The starting design is an antibody Fv modelled against the DNA mimic protein DMP19 C-terminal domain-containing protein from Gammaproteobacteria.

Target: MAQEYPASYDAVSEKYEAVGFSNLSEKEQAIYTIWWLEAEVNNGGFHQYFWNSSGDHAAFALKSLNNIGATKTASLLQQAIDVAFNGKLPESRLERQNHLKIDEVSKMDKLGDLDSEFYEYSENFYEMLDAYVAK

Starting design: VH: QVQLVQSGAEVKKPGASVKVSCKGSGYEFTSNRMHWVRQAPGQRLEWIGEINPVILLIKYNQKFKGRVTLTVDISASTAYMELSSLRSEDTAVYYCARANKKYGRAMDIWGQGTLVTVSS VL: DVVMTQSPLSLPVTPGEPASISCRSSQSFLGDGEYNYSNWYLQKPGQSPQLLIYGDFLRASGVPDRFSGSGSGTDFTLKISRVEAEDVGVYYCMQNHVLQRTFGQGTKVEIK

Predicted structure:
């Protein structure tokens, strides 16, 4: 039977709305941030991910990807941060948006190459996430 | 030449199920996601869902949750959409469409469509 | 829910003349809203849809340069610089929302 991954995202999303990000458990935070990374990159690439509110949690998503063993995907996210922000994530969404506008055509071109690598889905990071969460 | 060839028209009674096939050729089947879209007579296009054939990641339009199942047979380069508990409102042309791996992941190649008619 | 609204819904044109189709999303993505790219599709009479424009302004392979896309935020435009007889059909905008794909109502372009 086909499943929407990760299996518990709906419950985590409801809890997020009720109590906010900081009151989620570490495993719930991993589910939430990896889901939004995949959803935003799948929809409009790393540029969209960083532009939108989902990018507020990019550092946590990076840490979570490494924690679950999704090192290829973590490497792509790190490279995207390097391209977009010279390796230093801005503190706020507005600062991220302003940074993205600097050399935007060049950044979109380089981020597009990383998007293409992400779209290969060379790791099943949702399967890795589910395994991590079950521990 | 990249092609998506769908199974033939179907006539079904209310409450039945239908399974539409979509065979891809001329490209690496696992390199691209497959979307399903329908168009009821005189109405706009409506997205049903998508499947990533590599990791079997599936996303559904919530309107169809519980009634639609998307699957693939990688060895046959074929995607399937099964819609259950059919109603007369499900009468439509059903399309498969390939999402290109390029930036934006647009539906660049569409199947010819499969008419599904639900009538008593 | 995101609603995509096209204008006009019917567009009779004379060959050689320009045409313009507008599309508006019900959700704003400027400021506190979320950004999502738009696409444009053409469905010629009796045919499957075909991709024209993706990523707001990029032409799909094989699409003539008389087609161009533009816009940002909630407002998107498809322009045809010189309409040809083969351009008749129904034009759909679509927004790739993270959770859903949403099509507009369609704009029927026909030769008057």

Every structure and outcome here is computed, and none has been tested by experiment. Numbering runs sequentially along each chain. Binder residues carry the label VH or VL, and unlabelled residues belong to the target.

The Fv sits across a helical stretch from W35 to G44. VL V98 and VL L99 cover W35, VH K59 forms a salt bridge with E38, and hydrogen bonds reach N42 from VH and N43 from VL. On one flank, CDR-H2 rests against Y121, N124 and Y126. On the other, CDR-L1 meets N52, S53 and R93. This design is our first lead.

## Mutant 1: VL 37

We begin with Y to N at position 37 of VL, where the tyrosine lies against G44. How would this change engagement with the target?

Prediction: It weakens engagement greatly, and the starting design stays.

No reliable pose emerges, so we have no new contacts to inspect. Glycine leaves the target's backbone exposed to a broad ring, and asparagine is probably too small and polar to cover that surface.

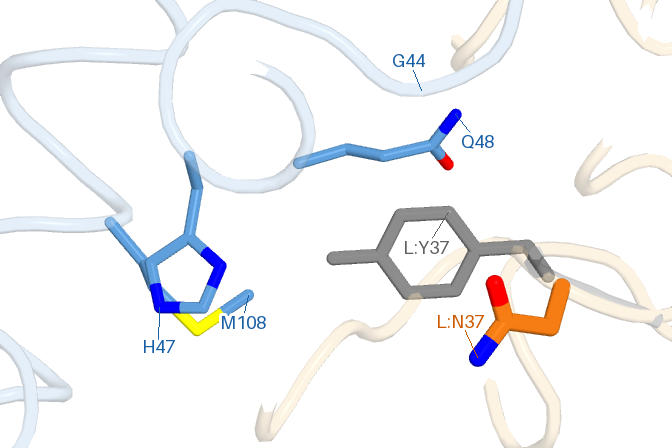
VL Y to N at position 37, overlaid on the earlier pose, with the old side chain gray, the new one orange, and target G44, H47, Q48 and M108 blue. Throughout, dashed lines are the polar contacts of just the one model drawn; the text counts only contacts that most of the models share.

## Mutant 2: VH 101

VH K101, in CDR-H3, only grazes S116, Y119 and E120. Does K to Q at position 101 impair binding?

Prediction: No, it improves binding, and this mutant becomes the current lead.

The backbone of VH Q101 now hydrogen bonds to S116. Since the side chain does not make that bond, the neutral glutamine may help by letting the loop settle closer.

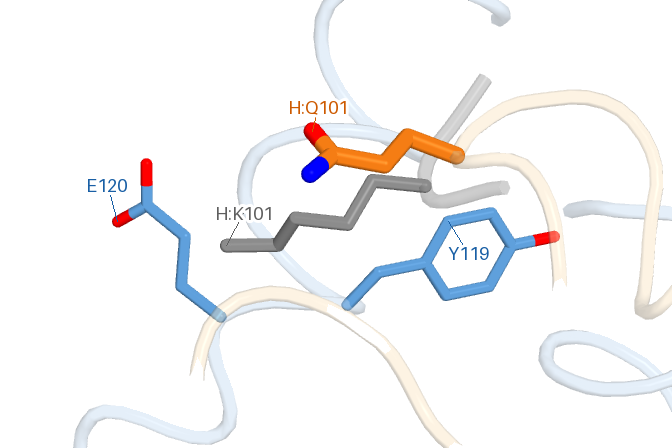
VH K to Q at position 101, with target Y119 and E120.

## Mutant 3: VL 32

VL D32, in CDR-L1, makes marginal contact with R93. Would a mutant with D to E at position 32 outcompete the current lead?

Prediction: Plausibly not; they look evenly matched, and the lead is unchanged.

Glutamate also just brushes R93. The charge is the same, and the extra reach apparently buys nothing.

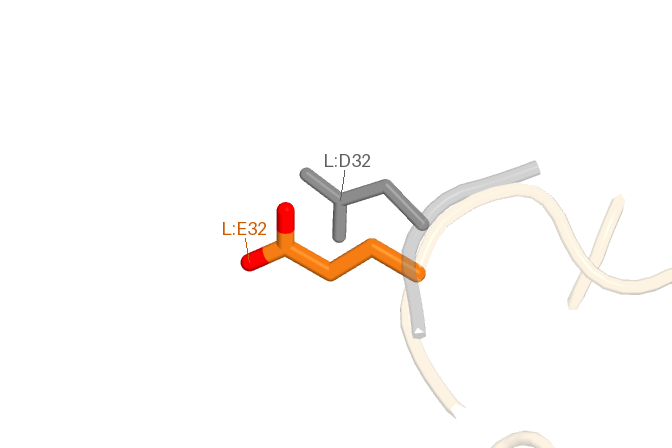
VL D to E at position 32, with no target residue near enough to draw.

## Mutant 4: VL 37

With VH Q101 in place, VL Y37 still rests on G44. Is complex formation favoured or disfavoured by Y to N at position 37 in this setting?

Prediction: Strongly disfavoured, so the tyrosine stays.

Again the binder finds no dependable pose. The gain in CDR-H3 does not seem to compensate for losing this ring.

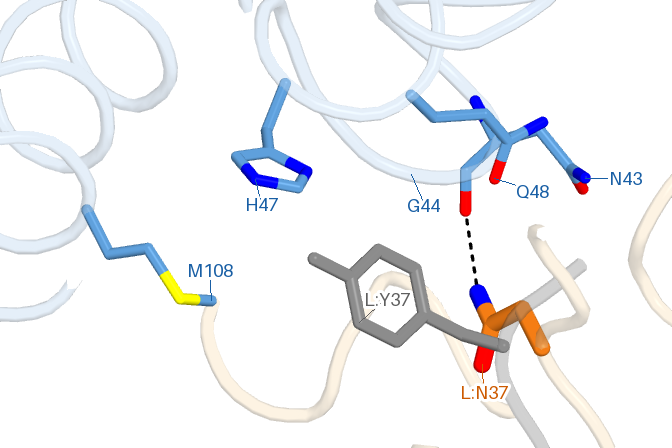
VL Y to N at position 37, with target N43, G44, H47, Q48 and M108.

## Mutant 5: VH 33 and 103, VL 97

Take R to A at position 33 and Y to N at position 103 of VH, with H to N at position 97 of VL. The arginine hydrogen bonds to N42, the tyrosine leans on M108 and bonds to its backbone, and the histidine skims N43. Would these substitutions strengthen the grip?

Prediction: No, binding stays roughly where it was, and none is kept.

Neither new VH residue holds a steady contact, while VL N97 still skims N43. The binder shifts: VH L56 leaves A2 and Q3, but VH I55 gains a backbone bond with A2, and VH Q101 meets G112 and D115. These gains may offset the losses.

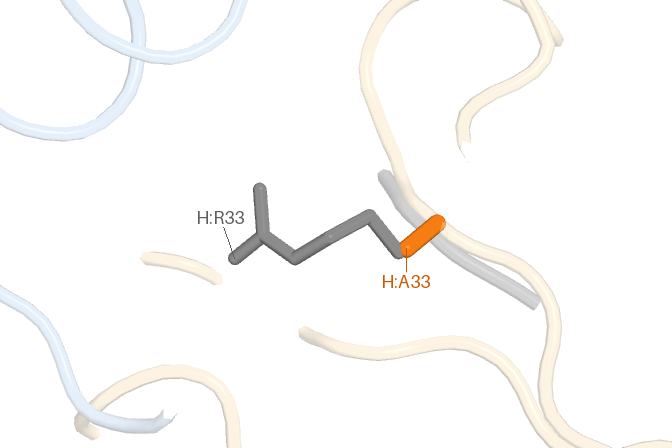
VH R to A at position 33, with the old binder overlaid on the new pose and no target residue near enough to draw.

## Mutant 6: VH 58 and 103, VL 29

Now combine I to T at position 58 and Y to L at position 103 of VH with F to G at position 29 of VL. The isoleucine touches A2 and shares a backbone bond with Q3, the tyrosine holds M108, and the phenylalanine has no lasting target contact. Can you tell me whether binding gets worse or better?

Prediction: Much worse, most likely. The current lead stands.

Without a trustworthy pose, contacts cannot explain this. VL F29 might support CDR-L1 from within, as glycine could not, but its effect is not isolated.

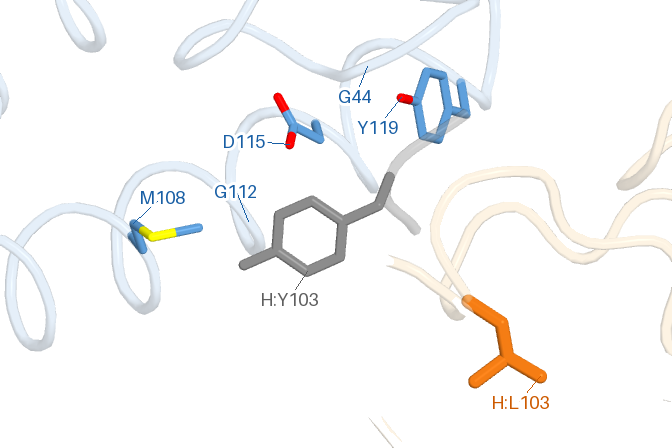
VH Y to L at position 103, overlaid on the earlier pose, with target G44, M108, G112, D115 and Y119.

## Mutant 7: VL 35

VL Y35, in CDR-L1, hydrogen bonds to N52 through its backbone. How would Y to K at position 35 change engagement?

Prediction: It weakens engagement, and the substitution is dropped.

Lysine keeps that bond, lies against W51 and adds a salt bridge to E104. Yet VL Y37 comes off G44, and VL V98 and VL L99 come off W35. New contacts at the edge seem a poor trade for central packing.

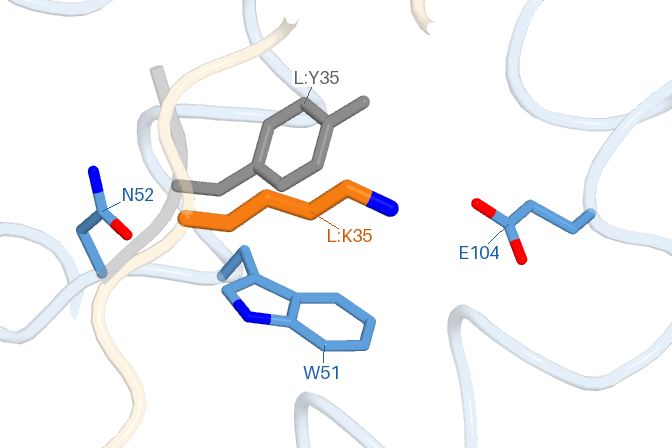
VL Y to K at position 35, with target W51, N52 and E104.

## Mutant 8: VH 103

VH Y103, in CDR-H3, touches M108 and bonds to its backbone. Does Y to V at position 103, on its own, impair binding?

Prediction: No; binding is left about intact, and the current lead stays.

Valine makes no steady contact, and VL V98 loses its packing with W35. The tyrosine's hold on M108 therefore looks dispensable in this design.

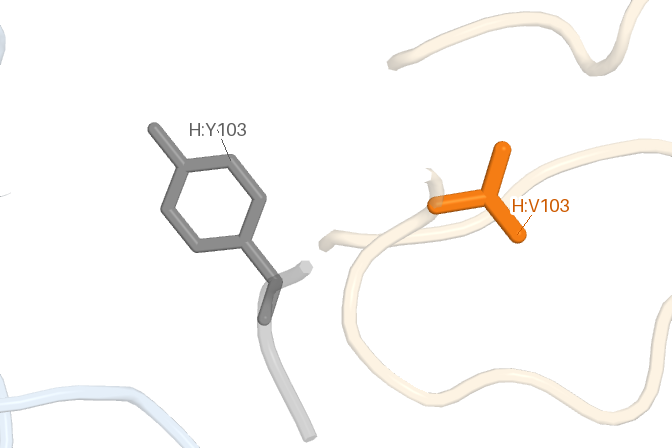
VH Y to V at position 103, with the old binder overlaid on the new pose and no target residue near enough to draw.

## Mutant 9: VH 59 and 103, VL 34

Consider K to S at position 59 and Y to K at position 103 of VH, plus E to H at position 34 of VL. VH K59 pairs with E38, and VH Y103 holds M108. VL E34 pairs with R93 and contacts N52 and S53, though it lies near the like charge of E40. Would this mutant outcompete the current lead?

Prediction: No, plausibly it would lose by a wide margin, so it is set aside.

None of the new residues keeps a steady contact. Since VH 103 tolerates valine, losing the salt bridges is the likelier cause, though we cannot apportion the damage.

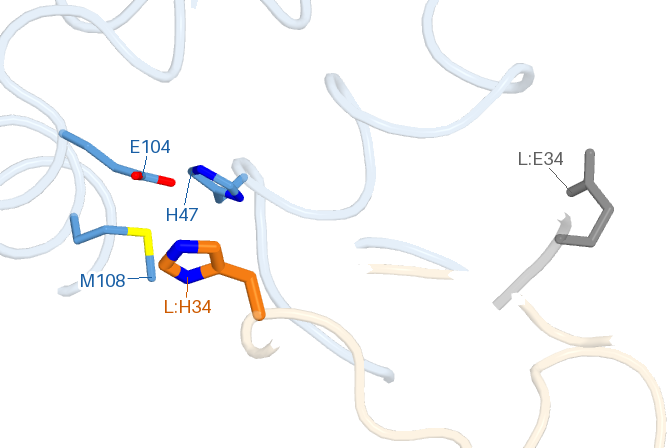
VL E to H at position 34, with the old binder overlaid on the new pose and target H47, E104 and M108.

## Mutant 10: VH 56 and 105, VL 37

Next come L to F at position 56 and R to F at position 105 of VH, with Y to W at position 37 of VL. The leucine meets A2 and Q3, the arginine N42, and the tyrosine G44. Is complex formation favoured or disfavoured?

Prediction: Disfavoured, and the current lead remains.

VH F56 keeps its partners and adds M1, while VH F105 spreads over N42, N43, G44 and Y119. VL W37 leaves G44 and hydrogen bonds to Q48, and VH Y103 stops packing against M108. The larger rings may disturb the fit around G44, although no single one can be blamed.

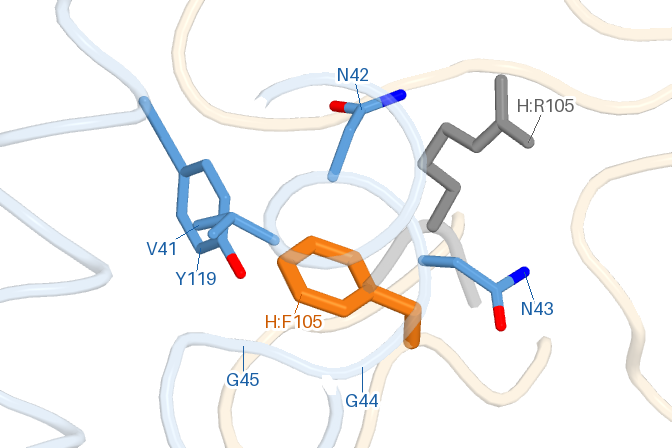
VH R to F at position 105, with target V41 through G45 and Y119.

## Mutant 11: VH 104

VH G104, in CDR-H3, lightly touches N43 and G44. Would G to K at position 104 strengthen the grip?

Prediction: No, it weakens the grip severely, and glycine stays.

No convincing pose is found. There is probably no room for a long side chain so near the helix, or the loop may need a backbone shape that glycine adopts easily.

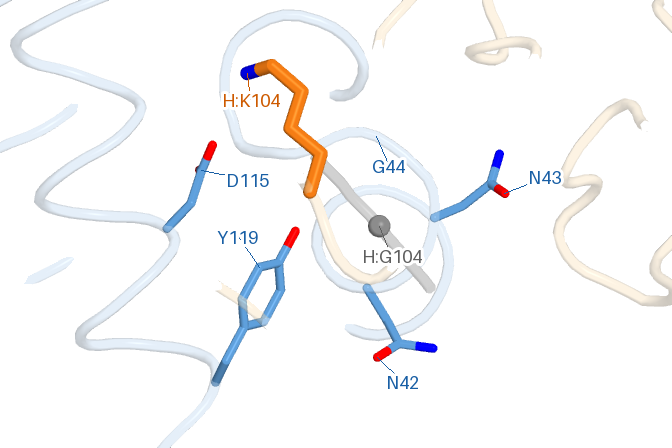
VH G to K at position 104, overlaid on the earlier pose, with target N42, N43, G44, D115 and Y119.

## Mutant 12: VH 54, VL 34 and 36

Here V to K at position 54 of VH joins E to D at position 34 and N to Y at position 36 of VL. The valine grazes E120 and Y121, and the asparagine grazes N43 and Q48. The glutamate holds N52, S53 and R93 while sitting near E40. Does binding get worse or better?

Prediction: Much better, most likely. All three substitutions pass into the current lead.

VH K54 hydrogen bonds to the backbone of E120. VL D34 keeps the glutamate's partners, adds a bond to the S53 side chain and no longer crowds E40. VL Y36 hydrogen bonds to E40 and lies against it and Q48, while VH Y103 gains G44. Less repulsion and better filling plausibly both help, but the credit belongs to the set.

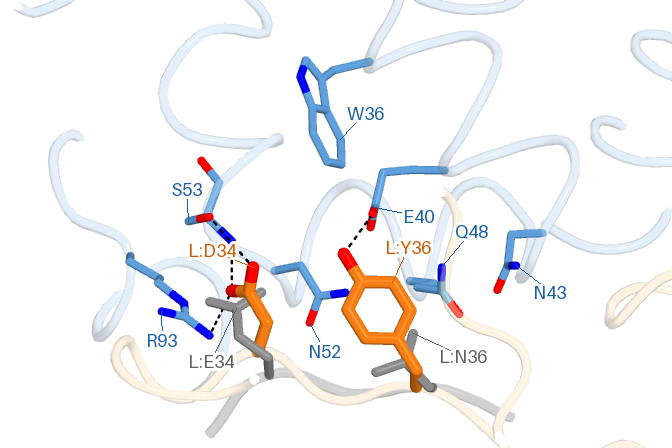
VL E to D at position 34 and N to Y at position 36, with target residues including E40, Q48, N52, S53 and R93.

## Mutant 13: VH 33

In the current lead, VH R33 of CDR-H1 forms a salt bridge with E38 and hydrogen bonds to N42 and Y121. How would R to F at position 33 change engagement?

Prediction: It strengthens engagement, giving us a new lead.

The ring settles against N42 and Y121. VH L57 gains E38, while VH L56 releases the target's N-terminus. Burying arginine means stripping water from a charge, so a ring may fill this space more cheaply, particularly with VH K59 available to pair with E38.

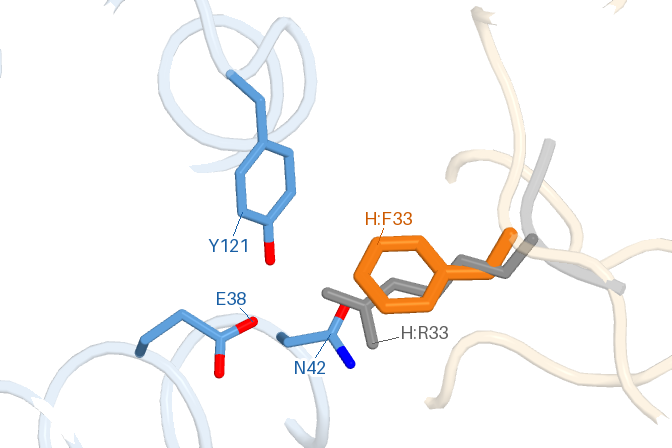
VH R to F at position 33, with target E38, N42 and Y121.

## Mutant 14: VL 35

VL Y35 still bonds to N52 through its backbone. Does Y to F at position 35, which removes the hydroxyl, impair binding?

Prediction: Yes, binding is greatly impaired, and the tyrosine is retained.

Phenylalanine loses the bond and merely brushes W51 and N52. The pose moves, taking VH F33 off N42 and VH I55 off N124. The hydroxyl may help position CDR-L1, but the target contacts do not show how.

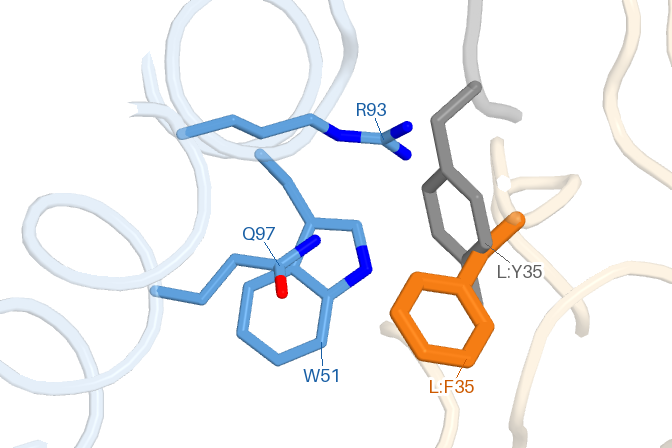
VL Y to F at position 35, with the old binder overlaid on the new pose and target W51, R93 and Q97.

## Mutant 15: VL 35

Start from the same VL Y35 and its bond to N52. Would a mutant with Y to I at position 35 outcompete the current lead?

Prediction: No, plausibly it would lose heavily, and the lead holds.

Isoleucine scarcely reaches N52. In the shifted pose, VH F33 trades Y121 for Y119, and VH K54 swaps its bond to the E120 backbone for a salt bridge. With lysine, phenylalanine and isoleucine all falling short, tyrosine seems to help seat the whole binder.

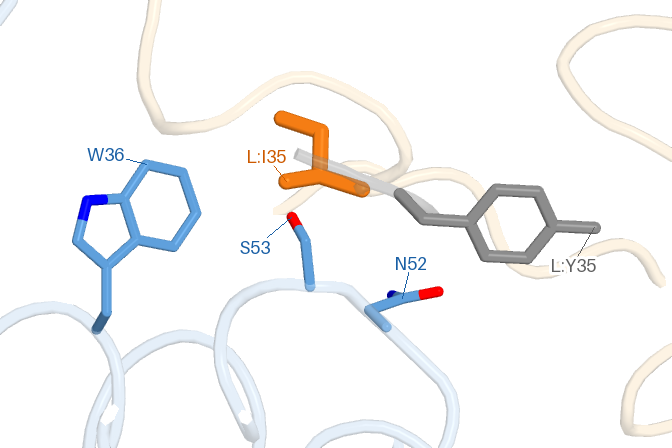
VL Y to I at position 35, with the old binder overlaid on the new pose and target W36, N52 and S53.

## Mutant 16: VH 57 and 105, VL 31

Take L to V at position 57 and R to S at position 105 of VH, with G to Y at position 31 of VL. The leucine touches Y5, E38 and Y126, the arginine bonds to N42 and lies along Y119, and the glycine has no steady partner. Is complex formation favoured or disfavoured?

Prediction: Strongly disfavoured, so none is carried forward.

VH V57 loses E38, and VH S105 makes only a backbone bond with N42. VL Y31 reaches S53, but VH Y103 leaves G44 and VH G104 loses its backbone bond with N43. A loosened CDR-H3 is a plausible cause, though the substitutions are not tested separately.

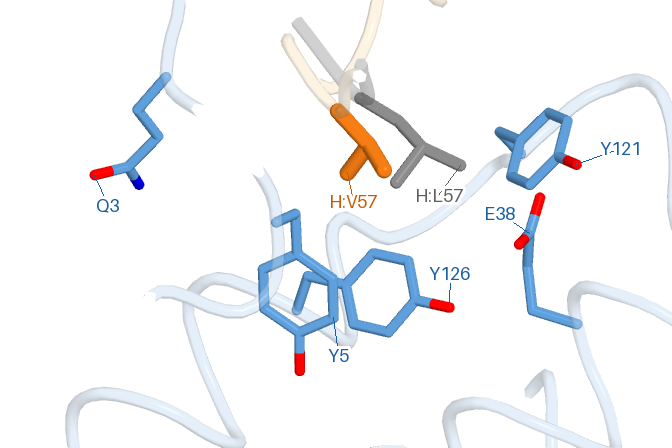
VH L to V at position 57, with target Q3, Y5, E38, Y121 and Y126.

## Mutant 17: VH 103, VL 34 and 36

Combine Y to G at position 103 of VH with D to E at position 34 and Y to I at position 36 of VL. VH Y103 now covers G44, VL D34 holds N52, S53 and R93, and VL Y36 meets E40 and Q48. Would these substitutions strengthen the grip?

Prediction: No, they weaken it greatly, and the current lead is unchanged.

VH G103 makes only glancing contacts, and VL I36 hardly reaches Q48. VL E34 keeps its partners but again approaches the like charge of E40. VH F33 also loses N42, and VL N96 loses a bond to N43. Lost aromatic packing and renewed repulsion may both contribute.

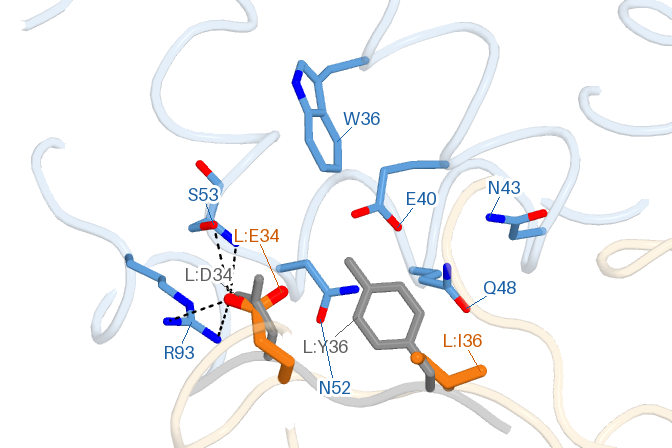
VL D to E at position 34 and Y to I at position 36, with target residues including E40, Q48, N52, S53 and R93.

## What does this target want?

The best design is mutant 13, predicted to bind far better than the start. In VH it carries R to F at position 33, V to K at position 54 and K to Q at position 101. In VL it carries E to D at position 34 and N to Y at position 36.

Final design: VH: QVQLVQSGAEVKKPGASVKVSCKGSGYEFTSNFMHWVRQAPGQRLEWIGEINPKILLIKYNQKFKGRVTLTVDISASTAYMELSSLRSEDTAVYYCARANQKYGRAMDIWGQGTLVTVSS VL: DVVMTQSPLSLPVTPGEPASISCRSSQSFLGDGDYYYSNWYLQKPGQSPQLLIYGDFLRASGVPDRFSGSGSGTDFTLKISRVEAEDVGVYYCMQNHVLQRTFGQGTKVEIK

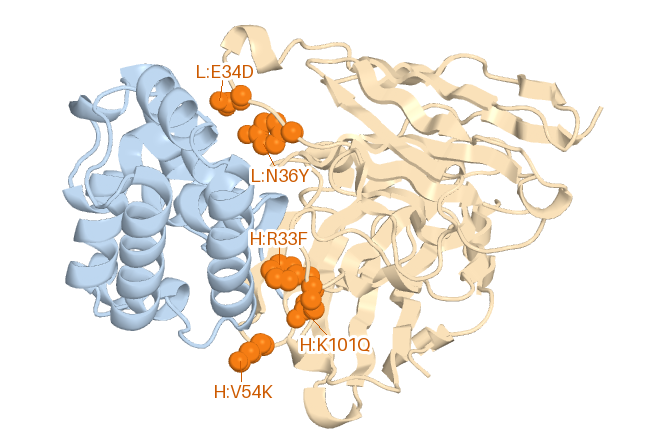
The final complex, with the target pale blue, the binder pale orange, and side chains that differ from the start as orange spheres.

The predictions favour a close fit along the target's helical stretch. Hydrophobic VL V98 and VL L99 cover the region around W35 and W36, aromatic VH F33 meets N42 and Y121, and positive VH K59 pairs with E38. VH G104, VH R105 and VL N96 supply hydrogen bonds to N42 and N43.

On the flanks, they favour neutral glutamine at VH 101 and retain hydrophobic VH I55 and VH L57 against Y121 and Y126. As a set, they also favour lysine at VH 54, a short acid at VL 34 that reaches R93 while avoiding E40, and tyrosine at VL 36.

They argue against replacing the tyrosine at VL 35, shrinking the one at VL 37 to asparagine, or putting a long side chain at VH 104. VL 32 accepts either acid, and VH 103 looks tolerant in an earlier lead, though perhaps less so once it covers G44. Extra contacts at the edge bring no predicted gain in the mutants that lose their fit at the centre.